The target is the bacterial enzyme holo-[acyl-carrier-protein] synthase.

Target sequence: MIIGIGSDLSDIRRIQASLDRFGDRFRHRVFTEIERTRSDRKADAAASYAKRFAAKEACAKALGTGMRRGVFWRDMGVVNMRSGQPTMALTGGALRRLEEITPPGMTAHIHLSLTDDHPYAQAFVIIEALPAAPSAAE

Starting design, a nanobody, numbered sequentially along the chain shown: EVQLVESGGGLVQAGESLRLSCAASGSTSGISSMGWYRQPPGKQREGVAAIYSDGEIRYAESVKGRFAISKANAKNTVYLQMNSLRPEDTAVYYCKVHRLGRSYWGQGTQVTVSS

Structure prediction before any mutation:
Amino acid sequence: MIIGIGSDLSDIRRIQASLDRFGDRFRHRVFTEIERTRSDRKADAAASYAKRFAAKEACAKALGTGMRRGVFWRDMGVVNMRSGQPTMALTGGALRRLEEITPPGMTAHIHLSLTDDHPYAQAFVIIEALPAAPSAAE
Amino acid sequence: EVQLVESGGGLVQAGESLRLSCAASGSTSGISSMGWYRQPPGKQREGVAAIYSDGEIRYAESVKGRFAISKANAKNTVYLQMNSLRPEDTAVYYCKVHRLGRSYWGQGTQVTVSS
């Protein structure tokens, strides 16, 4: 069952401006080390940062809190699965909020899609609840 | 991939203690929480205790003051000390680990508290 949905549209030009104006303060306040490492290797680093910014906003909307009530920017990080598909790694308050919204006996699965078409970057997040793995008797 | 090995369940009398353990192995870097859930007979699975990588610990209200969660970081092992056990604590207890956008569950261990 779907237990959360969120989307966000970021202006790459605004992200570039924040990178230019605030530099490392903006990068370290908002982005995880994995996200910074990935984005800094791209020819268009601003587009990569903008997609990840949109992903965090979309995830916070899917959690139903926004960036409030202990859900911080750095608690939500874009990572890649072995397949290469992106997802959100949740820690701290974001993880605790995910657990709060997940029905008893279920486990949450985060689906993330990213795209950009200059000057915009977009993210979609769906939080799906699936039955938790049954006991060994099954 | 994370593998979980649980131990410590059993049959005890009310007022006695048990200690559960859960060892995580395999790909354990990036674990953001370790904890315990339980499923009482005929009821839904419920959270019992969790310890998070930011150092926060949470307990269900029904077990505060009686149960204690702790972690041996070098072993990636979480423990649940269950004191002053009551018949209503009877359940299958599951270890849960969250790593990199996925949750992993143990097979469960039966705890039975007789009066």
């Amino acid at each position: 069952m779907i237990i959360g949905i969120g989307s966000d549209l970021s202006d790459i030009r605004r992200i570039q401006a924040s990178l230019d104006r605030f530099g490392d303060r903006f990068r370290h306040r908002v982005f995880t080390e994995i996200e910074r490492t990935r984005s800094d290797r791209k020819a268009d680093a601003a587009a990569s940062y903008a997609k990840r910014f949109a992903a965090k906003e979309a995830c916070a909307k899917a959690l139903g809190t926004g960036m409030r009530r202990g859900v911080f920017w750095r608690d939500m990080g874009v990572v890649n699965m072995r397949s290469g598909q992106p997802t959100m790694a949740l820690t701290g308050g974001a993880l605790r909020r995910l657990e709060e919204i997940t029905p008893p006996g279920m486990t949450a699965h985060i689906h993330l899609s990213l795209t950009d078409d200059h000057p915009y970057a977009q993210a979609f997040v769906i939080i799906e609840a699936l039955p938790a793995a049954p006991s060994a008797a099954e | 991939e994370v593998q979980l090995v649980e131990s410590g369940g059993g049959l005890v009398q009310a007022g006695e203690s048990l200690r559960l353990s859960c060892a995580a192995s395999g790909s354990t870097s990036g674990i953001s929480s370790m904890g315990w859930y339980r499923q009482p007979p005929g009821k839904q699975r419920e959270g019992v205790a969790a310890i998070y990588s930011d150092g926060e610990i949470r307990y269900a209200e029904s077990v505060k003051g009686r149960f204690a969660i702790s972690k041996a970081n070098a072993k990636n092992t979480v423990y649940l000390q269950m004191n002053s056990l009551r018949p209503e604590d009877t359940a299958v207890y599951y270890c849960k680990v969250h790593r990199l956008g996925r949750s992993y569950w143990g097979q469960g261990t039966q705890v039975t508290v007789s009066s």

Every structure and every effect described here is computed; no laboratory binding measurements stand behind any of it.

Trial 1: what does the replacement D54P do to the starting design? D54 sits in the binder's CDR2, where its negative charge forms a salt bridge with the target's R96, a positively charged helix residue. Proline has no charge and a stiff, ring-closed backbone.

Result: the replacement is predicted to be strongly deleterious, so the starting design remains the best design so far. The model gives no reliable placement for P54, so its new contacts are unknown. A likely reason is the loss of the negative charge that paired with R96.

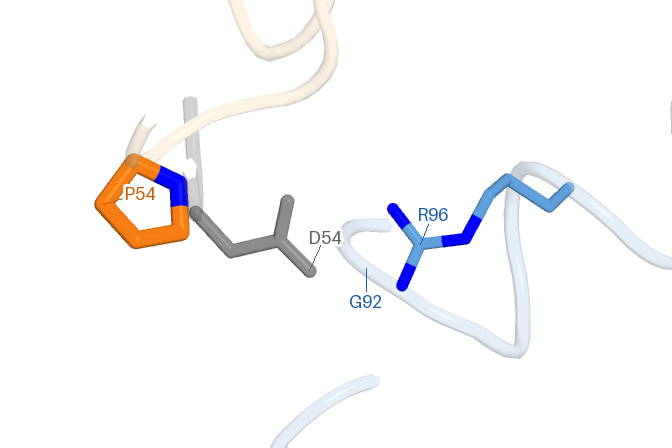
D54P in close-up, with the old side chain in gray, the new one in orange and target residues G92 and R96 in blue, the variant being laid onto the earlier design's pose. Throughout, dashed lines are the polar contacts of just the one model drawn; the description keeps to bonds found in a majority of the models.

Trial 2: can a small acid stand in for a tyrosine, in the replacement Y52D? Y52, also in CDR2, packs on the target's L95, R96 and E99 along one helix, and makes an H-bond to E99. Aspartate is shorter, has no ring and carries a negative charge.

Result: this variant is expected to be a much weaker binder, and the starting design is kept. Its interface can't be modelled with confidence. The inference is that aspartate lacks the broad aromatic surface that covers the helix, and its charge is a poor match for E99.

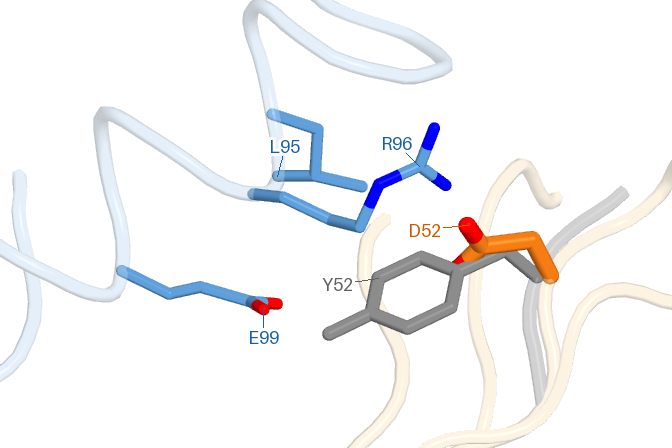
Y52D in close-up with target residues L95, R96 and E99, the variant laid onto the earlier design's pose.

Trial 3: is there room for a large aromatic ring in CDR1, through the replacement S33F? S33 is a small polar residue that only grazes the target's L95 and E99. Phenylalanine is much bulkier and nonpolar.

Result: the predicted effect is strongly negative, and the best design so far does not change. No dependable contacts can be read for F33. Its size is the probable problem, since serine sits close to the helix without filling much space.

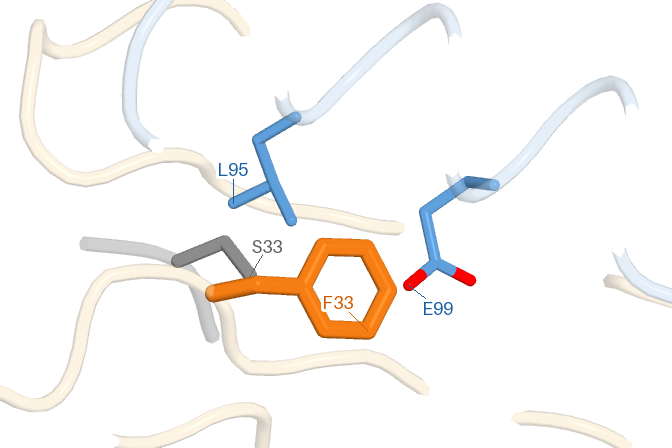
S33F in close-up with target residues L95 and E99.

Trial 4: what if D54 is trimmed instead of stiffened, by the replacement D54A? The residue at stake is again the CDR2 aspartate in a salt bridge with the target's R96. Alanine is small and uncharged, without proline's rigidity.

Result: the modelled interaction gets much weaker, and the starting design stands. The new pose is too uncertain to interpret. Proline and alanine have in common that neither can offer R96 a negative charge, which probably accounts for both losses.

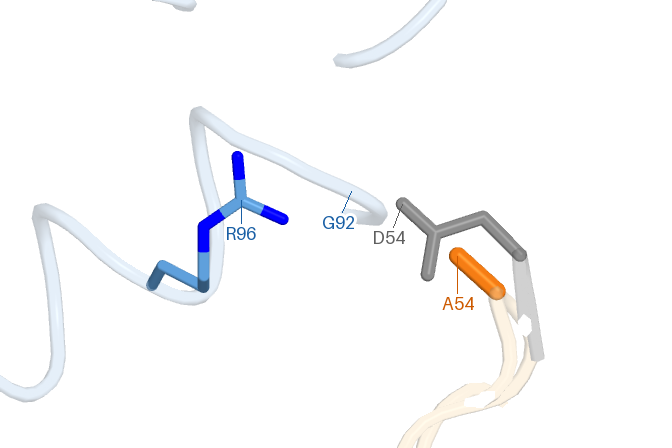
D54A in close-up with target residues G92 and R96.

Trial 5: does a nonpolar ring suit position 98 better than histidine, as in the replacement H98F? H98 lies in CDR3 and packs on the target's L95. Phenylalanine keeps an aromatic ring but drops histidine's polar nitrogens.

Result: the replacement is predicted to be highly beneficial, and H98F becomes the best design so far. F98 now packs on L90, L95 and L98, three leucines in place of one, a natural fit for a nonpolar ring. Elsewhere, the binder's R45 now packs on the target's G105, and G101 gains backbone-to-backbone H-bonds with M88 and I110. Two salt bridges disappear, R58 with E100 and K96 with E99, so the gain comes despite fewer charge pairs.

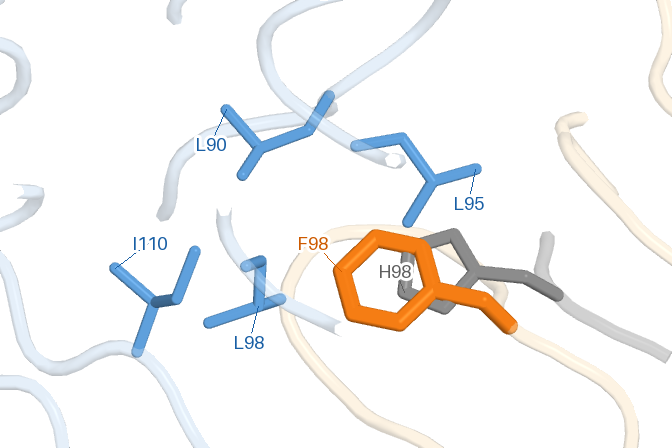
H98F in close-up with target residues L90, L95, L98 and I110.

Trial 6: with F98 in place, can CDR1 take a bigger hydroxyl-bearing residue, in the replacement S32Y? The S32 side chain makes an H-bond to the backbone of the target's L90, at the edge of a strand. Tyrosine also has a hydroxyl, but holds it at the far end of a large ring.

Result: S32Y is expected to be a much weaker binder, and the H98F design is retained. Where Y32 would settle is unclear from the model. The likely trouble is bulk: a hydroxyl carried on a large ring cannot simply take the place of serine's.

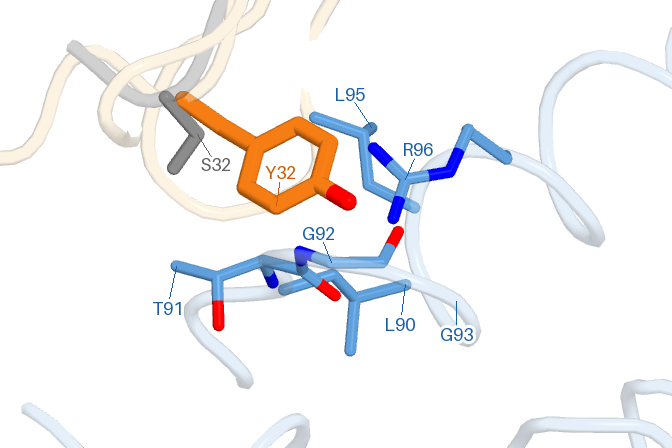
S32Y in close-up with target residues L90, T91, G92, G93, L95 and R96, the variant laid onto the earlier design's pose.

Trial 7: would a larger aromatic serve at position 52, in the replacement Y52W? Y52 still packs on the target's L95, R96 and E99 and still has its H-bond to E99. Tryptophan offers more ring surface but no hydroxyl.

Result: the predicted effect is negative, and large, so the H98F design carries on. The model does not settle on a trustworthy interface for W52. Aromatic surface alone seems not to be enough here; the greater size, the missing hydroxyl or both may be to blame.

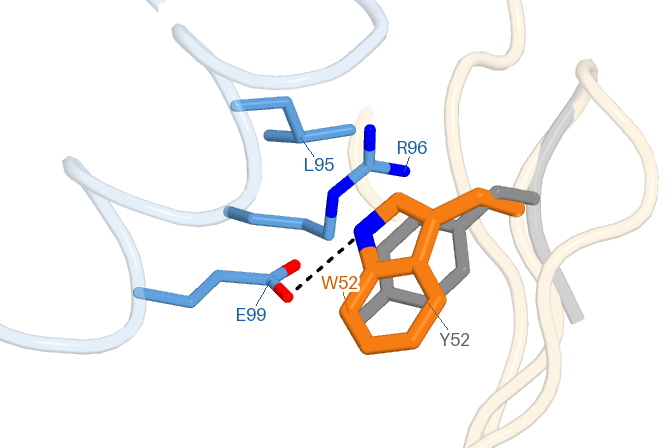
Y52W in close-up with target residues L95, R96 and E99.

Trial 8: how does a polar ring fare in place of a greasy CDR3 side chain, in the replacement L100H? L100 packs on the target's V79, a nonpolar strand residue. Histidine is of moderate size but far more polar.

Result: the modelled interaction gets much weaker, and L100 stays. H100 still packs on V79, but the surroundings change. F98 no longer packs on L90, S103 loses its backbone-to-backbone H-bond with A108, and R45 moves from G105 to A132, while S103 gains an H-bond to T107. A polar ring is probably a poorer partner for V79 than leucine is.

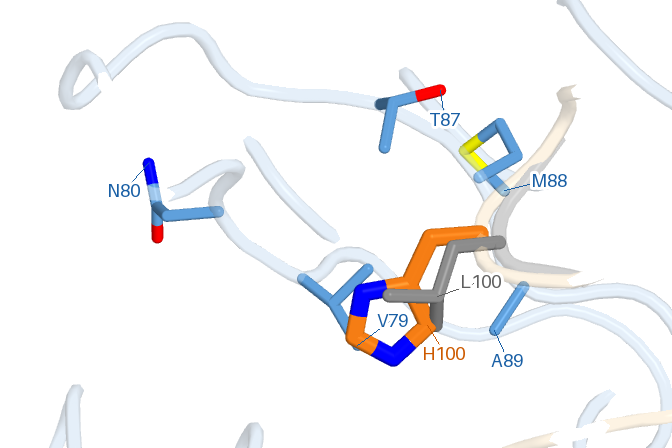
L100H in close-up with target residues V79, N80, T87, M88 and A89.

Trial 9: is any nonpolar side chain good enough at position 98, as the replacement F98L would test? F98 packs on the target's L90, L95 and L98. Leucine is just as nonpolar in character, but smaller and without a ring.

Result: this replacement is predicted to be strongly deleterious, and F98 is kept. The contacts of L98 in the binder cannot be stated with confidence. Taken with the trial of H98F, this suggests that the site calls for a side chain both nonpolar and aromatic.

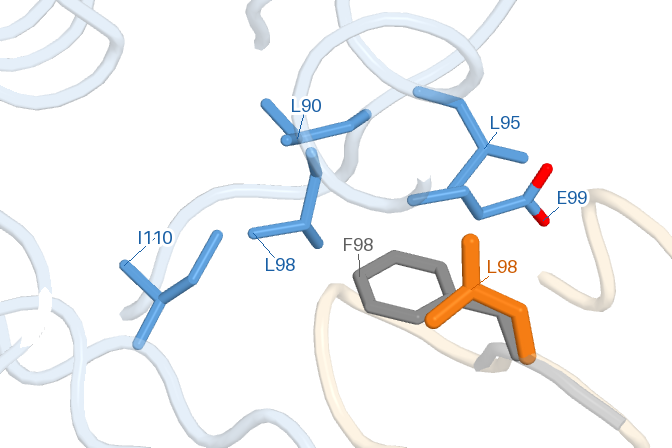
F98L in close-up with target residues L90, L95, L98, E99 and I110, the variant laid onto the earlier design's pose.

Trial 10: does Y52D fare any differently now that F98 is present? The tyrosine's contacts are the same as before: packing on the target's L95, R96 and E99, plus the H-bond to E99.

Result: again a much weaker binder is expected, and Y52 remains. This time a pose can be read, and it has shifted. D52 packs only on T91, D54 loses its salt bridge with R96, and E56 no longer packs on R96. New contacts with E99 from K96 and S103 do not make up for this in the prediction. As before, a short acid cannot supply the tyrosine's ring surface.

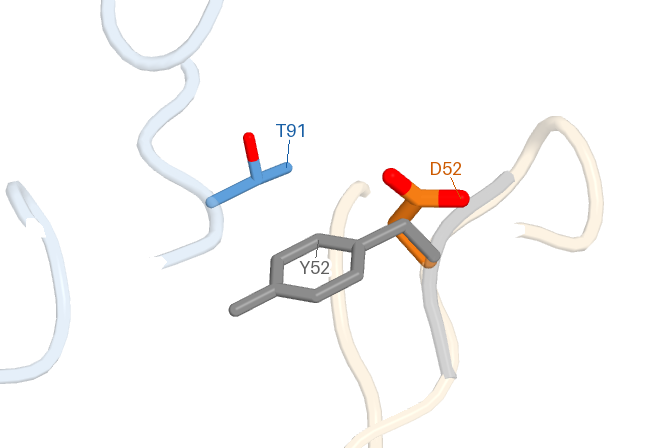
Y52D in close-up with target residue T91, the old binder laid onto the new pose.

Trial 11: would a modest enlargement be tolerated at position 33, in the replacement S33T? S33 in CDR1 still makes only slight contact with the target's L95 and E99. Threonine keeps the hydroxyl and adds one methyl group.

Result: the predicted effect is strongly negative, and S33 holds its place. No firm contacts emerge for T33. Added size is the plausible cause, though so large a penalty for one methyl group is not something the contacts explain.

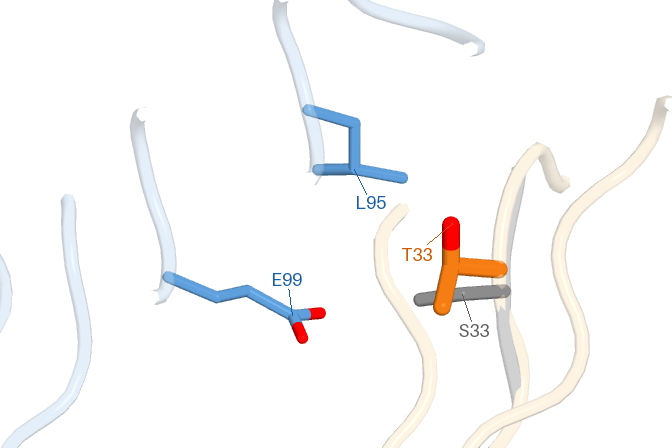
S33T in close-up with target residues L95 and E99.

Trial 12: what about a longer polar side chain at the same place, in the replacement S33Q? The starting point is the same serine, lightly touching L95 and E99. Glutamine is uncharged and polar, but reaches much further.

Result: S33Q is predicted to bind far less well, so the best design so far is unchanged. Its pose, too, is left unresolved. Phenylalanine, threonine and glutamine differ in polarity but are all larger than serine, which points to size as the shared fault.

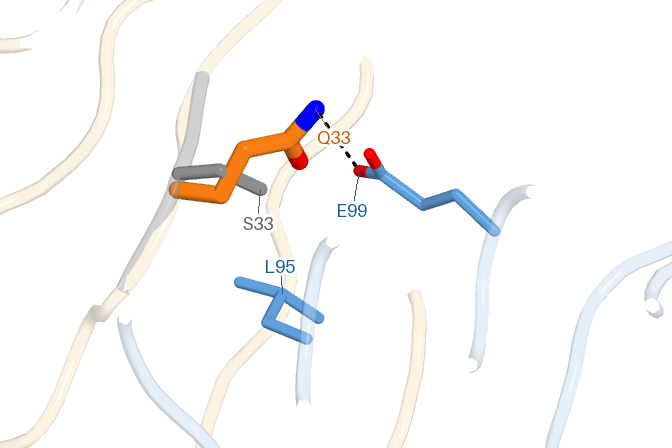
S33Q in close-up with target residues L95 and E99.

Trial 13: are the two long positive side chains interchangeable at position 58, in the replacement R58K? R58, in CDR2, packs on the target's R96 even though the two carry like charges. Lysine keeps the charge but has a smaller, less extended head group.

Result: the modelled interaction gets much weaker, and R58 is retained. The model offers no clear view of K58. Since the charge is unchanged, arginine's broader, flat end group may be what matters for packing against R96.

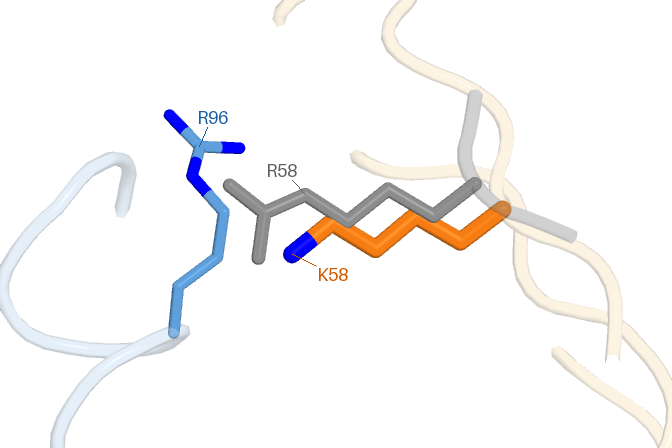
R58K in close-up with target residue R96.

Trial 14: can a branched nonpolar side chain replace the tyrosine, in the replacement Y52I? Y52 packs on L95, R96 and E99 of the target and H-bonds to E99. Isoleucine can touch nonpolar surface but has neither ring nor hydroxyl.

Result: a large deleterious effect is predicted, and Y52 stays once more. The interface around I52 is not reliably defined. Aspartate, tryptophan and isoleucine each lack tyrosine's pairing of a ring with a hydroxyl, and that pairing seems to suit this mixed patch of helix.

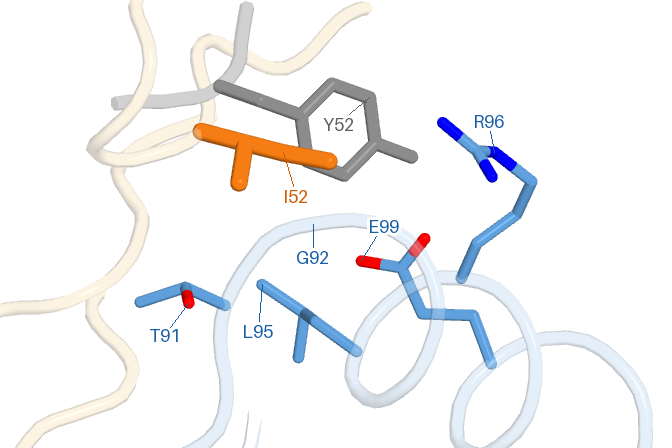
Y52I in close-up with target residues T91, G92, L95, R96 and E99.

Trial 15: does it matter what sits at position 104, near the end of CDR3, where the replacement is Y104S? Y104 has no steady contact with the target. Serine is much smaller and loses the ring.

Result: the replacement is predicted to be beneficial, a plain gain, and the design with both F98 and S104 becomes the best design so far. S104 has no steady target contact either, so the contacts do not explain the improvement.

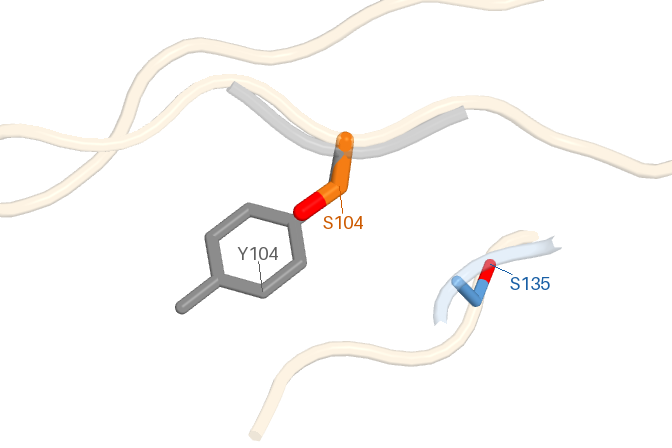
Y104S in close-up with target residue S135.

Trial 16: can the CDR3 glycine accept a side chain, in the replacement G101S? G101 has no side chain, and its backbone H-bonds with the backbones of the target's M88 and I110. Serine adds a small polar group.

Result: G101S is expected to be a weaker binder, and G101 is kept. S101 makes an H-bond to T87 and packs on T87 and I110, but the backbone pairing with M88 and I110 is gone. Losing that pairing probably outweighs the new side-chain contacts.

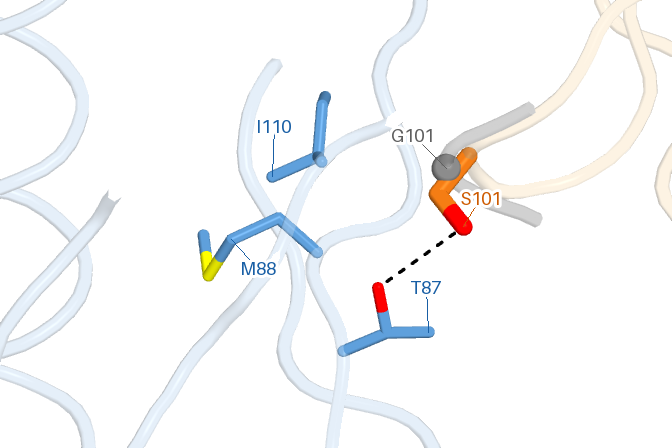
G101S in close-up with target residues T87, M88 and I110.

Trial 17: does an extra methyl group help at position 103, in the replacement S103T? S103 pairs backbone to backbone with the target's A108, and its side chain also H-bonds to the A108 backbone. Threonine keeps the hydroxyl.

Result: the predicted effect is negative, and S103 remains. T103 keeps both H-bonds and adds packing on T107, while K96 regains a salt bridge with E99. On contacts alone this looks like a gain, so they do not explain the decline.

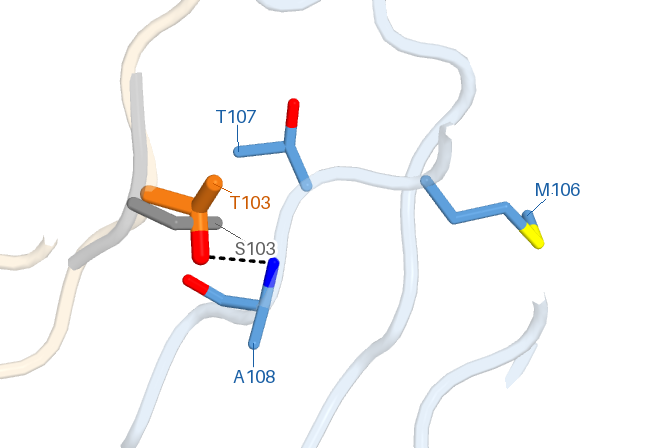
S103T in close-up with target residues M106, T107 and A108.

The overall best is therefore the starting design with H98F and Y104S, predicted to be a far stronger binder than the start, with a modelled interface of moderate confidence: EVQLVESGGGLVQAGESLRLSCAASGSTSGISSMGWYRQPPGKQREGVAAIYSDGEIRYAESVKGRFAISKANAKNTVYLQMNSLRPEDTAVYYCKVFRLGRSSWGQGTQVTVSS

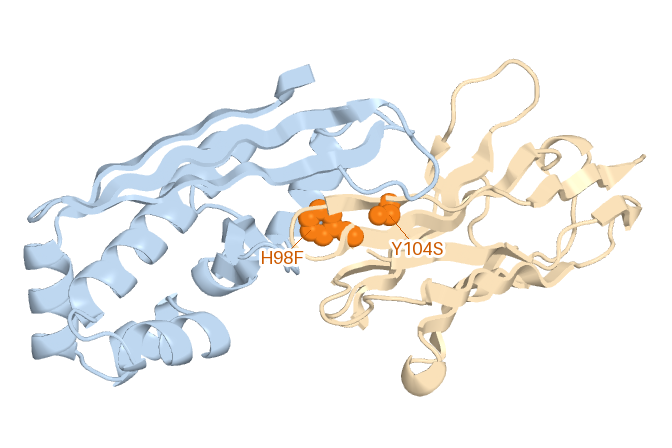
The whole final complex, with the target in pale blue, the binder in pale orange and the side chains that differ from the start shown as orange spheres.

What does this target want from a binder? The predictions favor a nonpolar aromatic at position 98, set among the target's L90, L95 and L98; histidine is too polar and leucine lacks the ring. On the neighboring helix face they favor tyrosine at 52, and acidic, larger aromatic and branched nonpolar substitutes all fare badly. R96 calls for a negative charge at 54, and arginine is preferred to lysine at 58.

Near the helix and the strand edge, small residues do best: serine at 32 and at 33, where every larger side chain tried is predicted to be costly. Along the strand, CDR3 should keep glycine at 101, to preserve backbone pairing with M88 and I110, and serine at 103, beside A108, though the reason there is unclear. Leucine at 100 suits V79 better than histidine does. Serine at 104 is favored over tyrosine, for reasons the contacts do not show. Above all, the predictions advise against adding bulk at the small CDR1 positions, removing the charge that meets R96, or trading away backbone pairing for a new side-chain contact.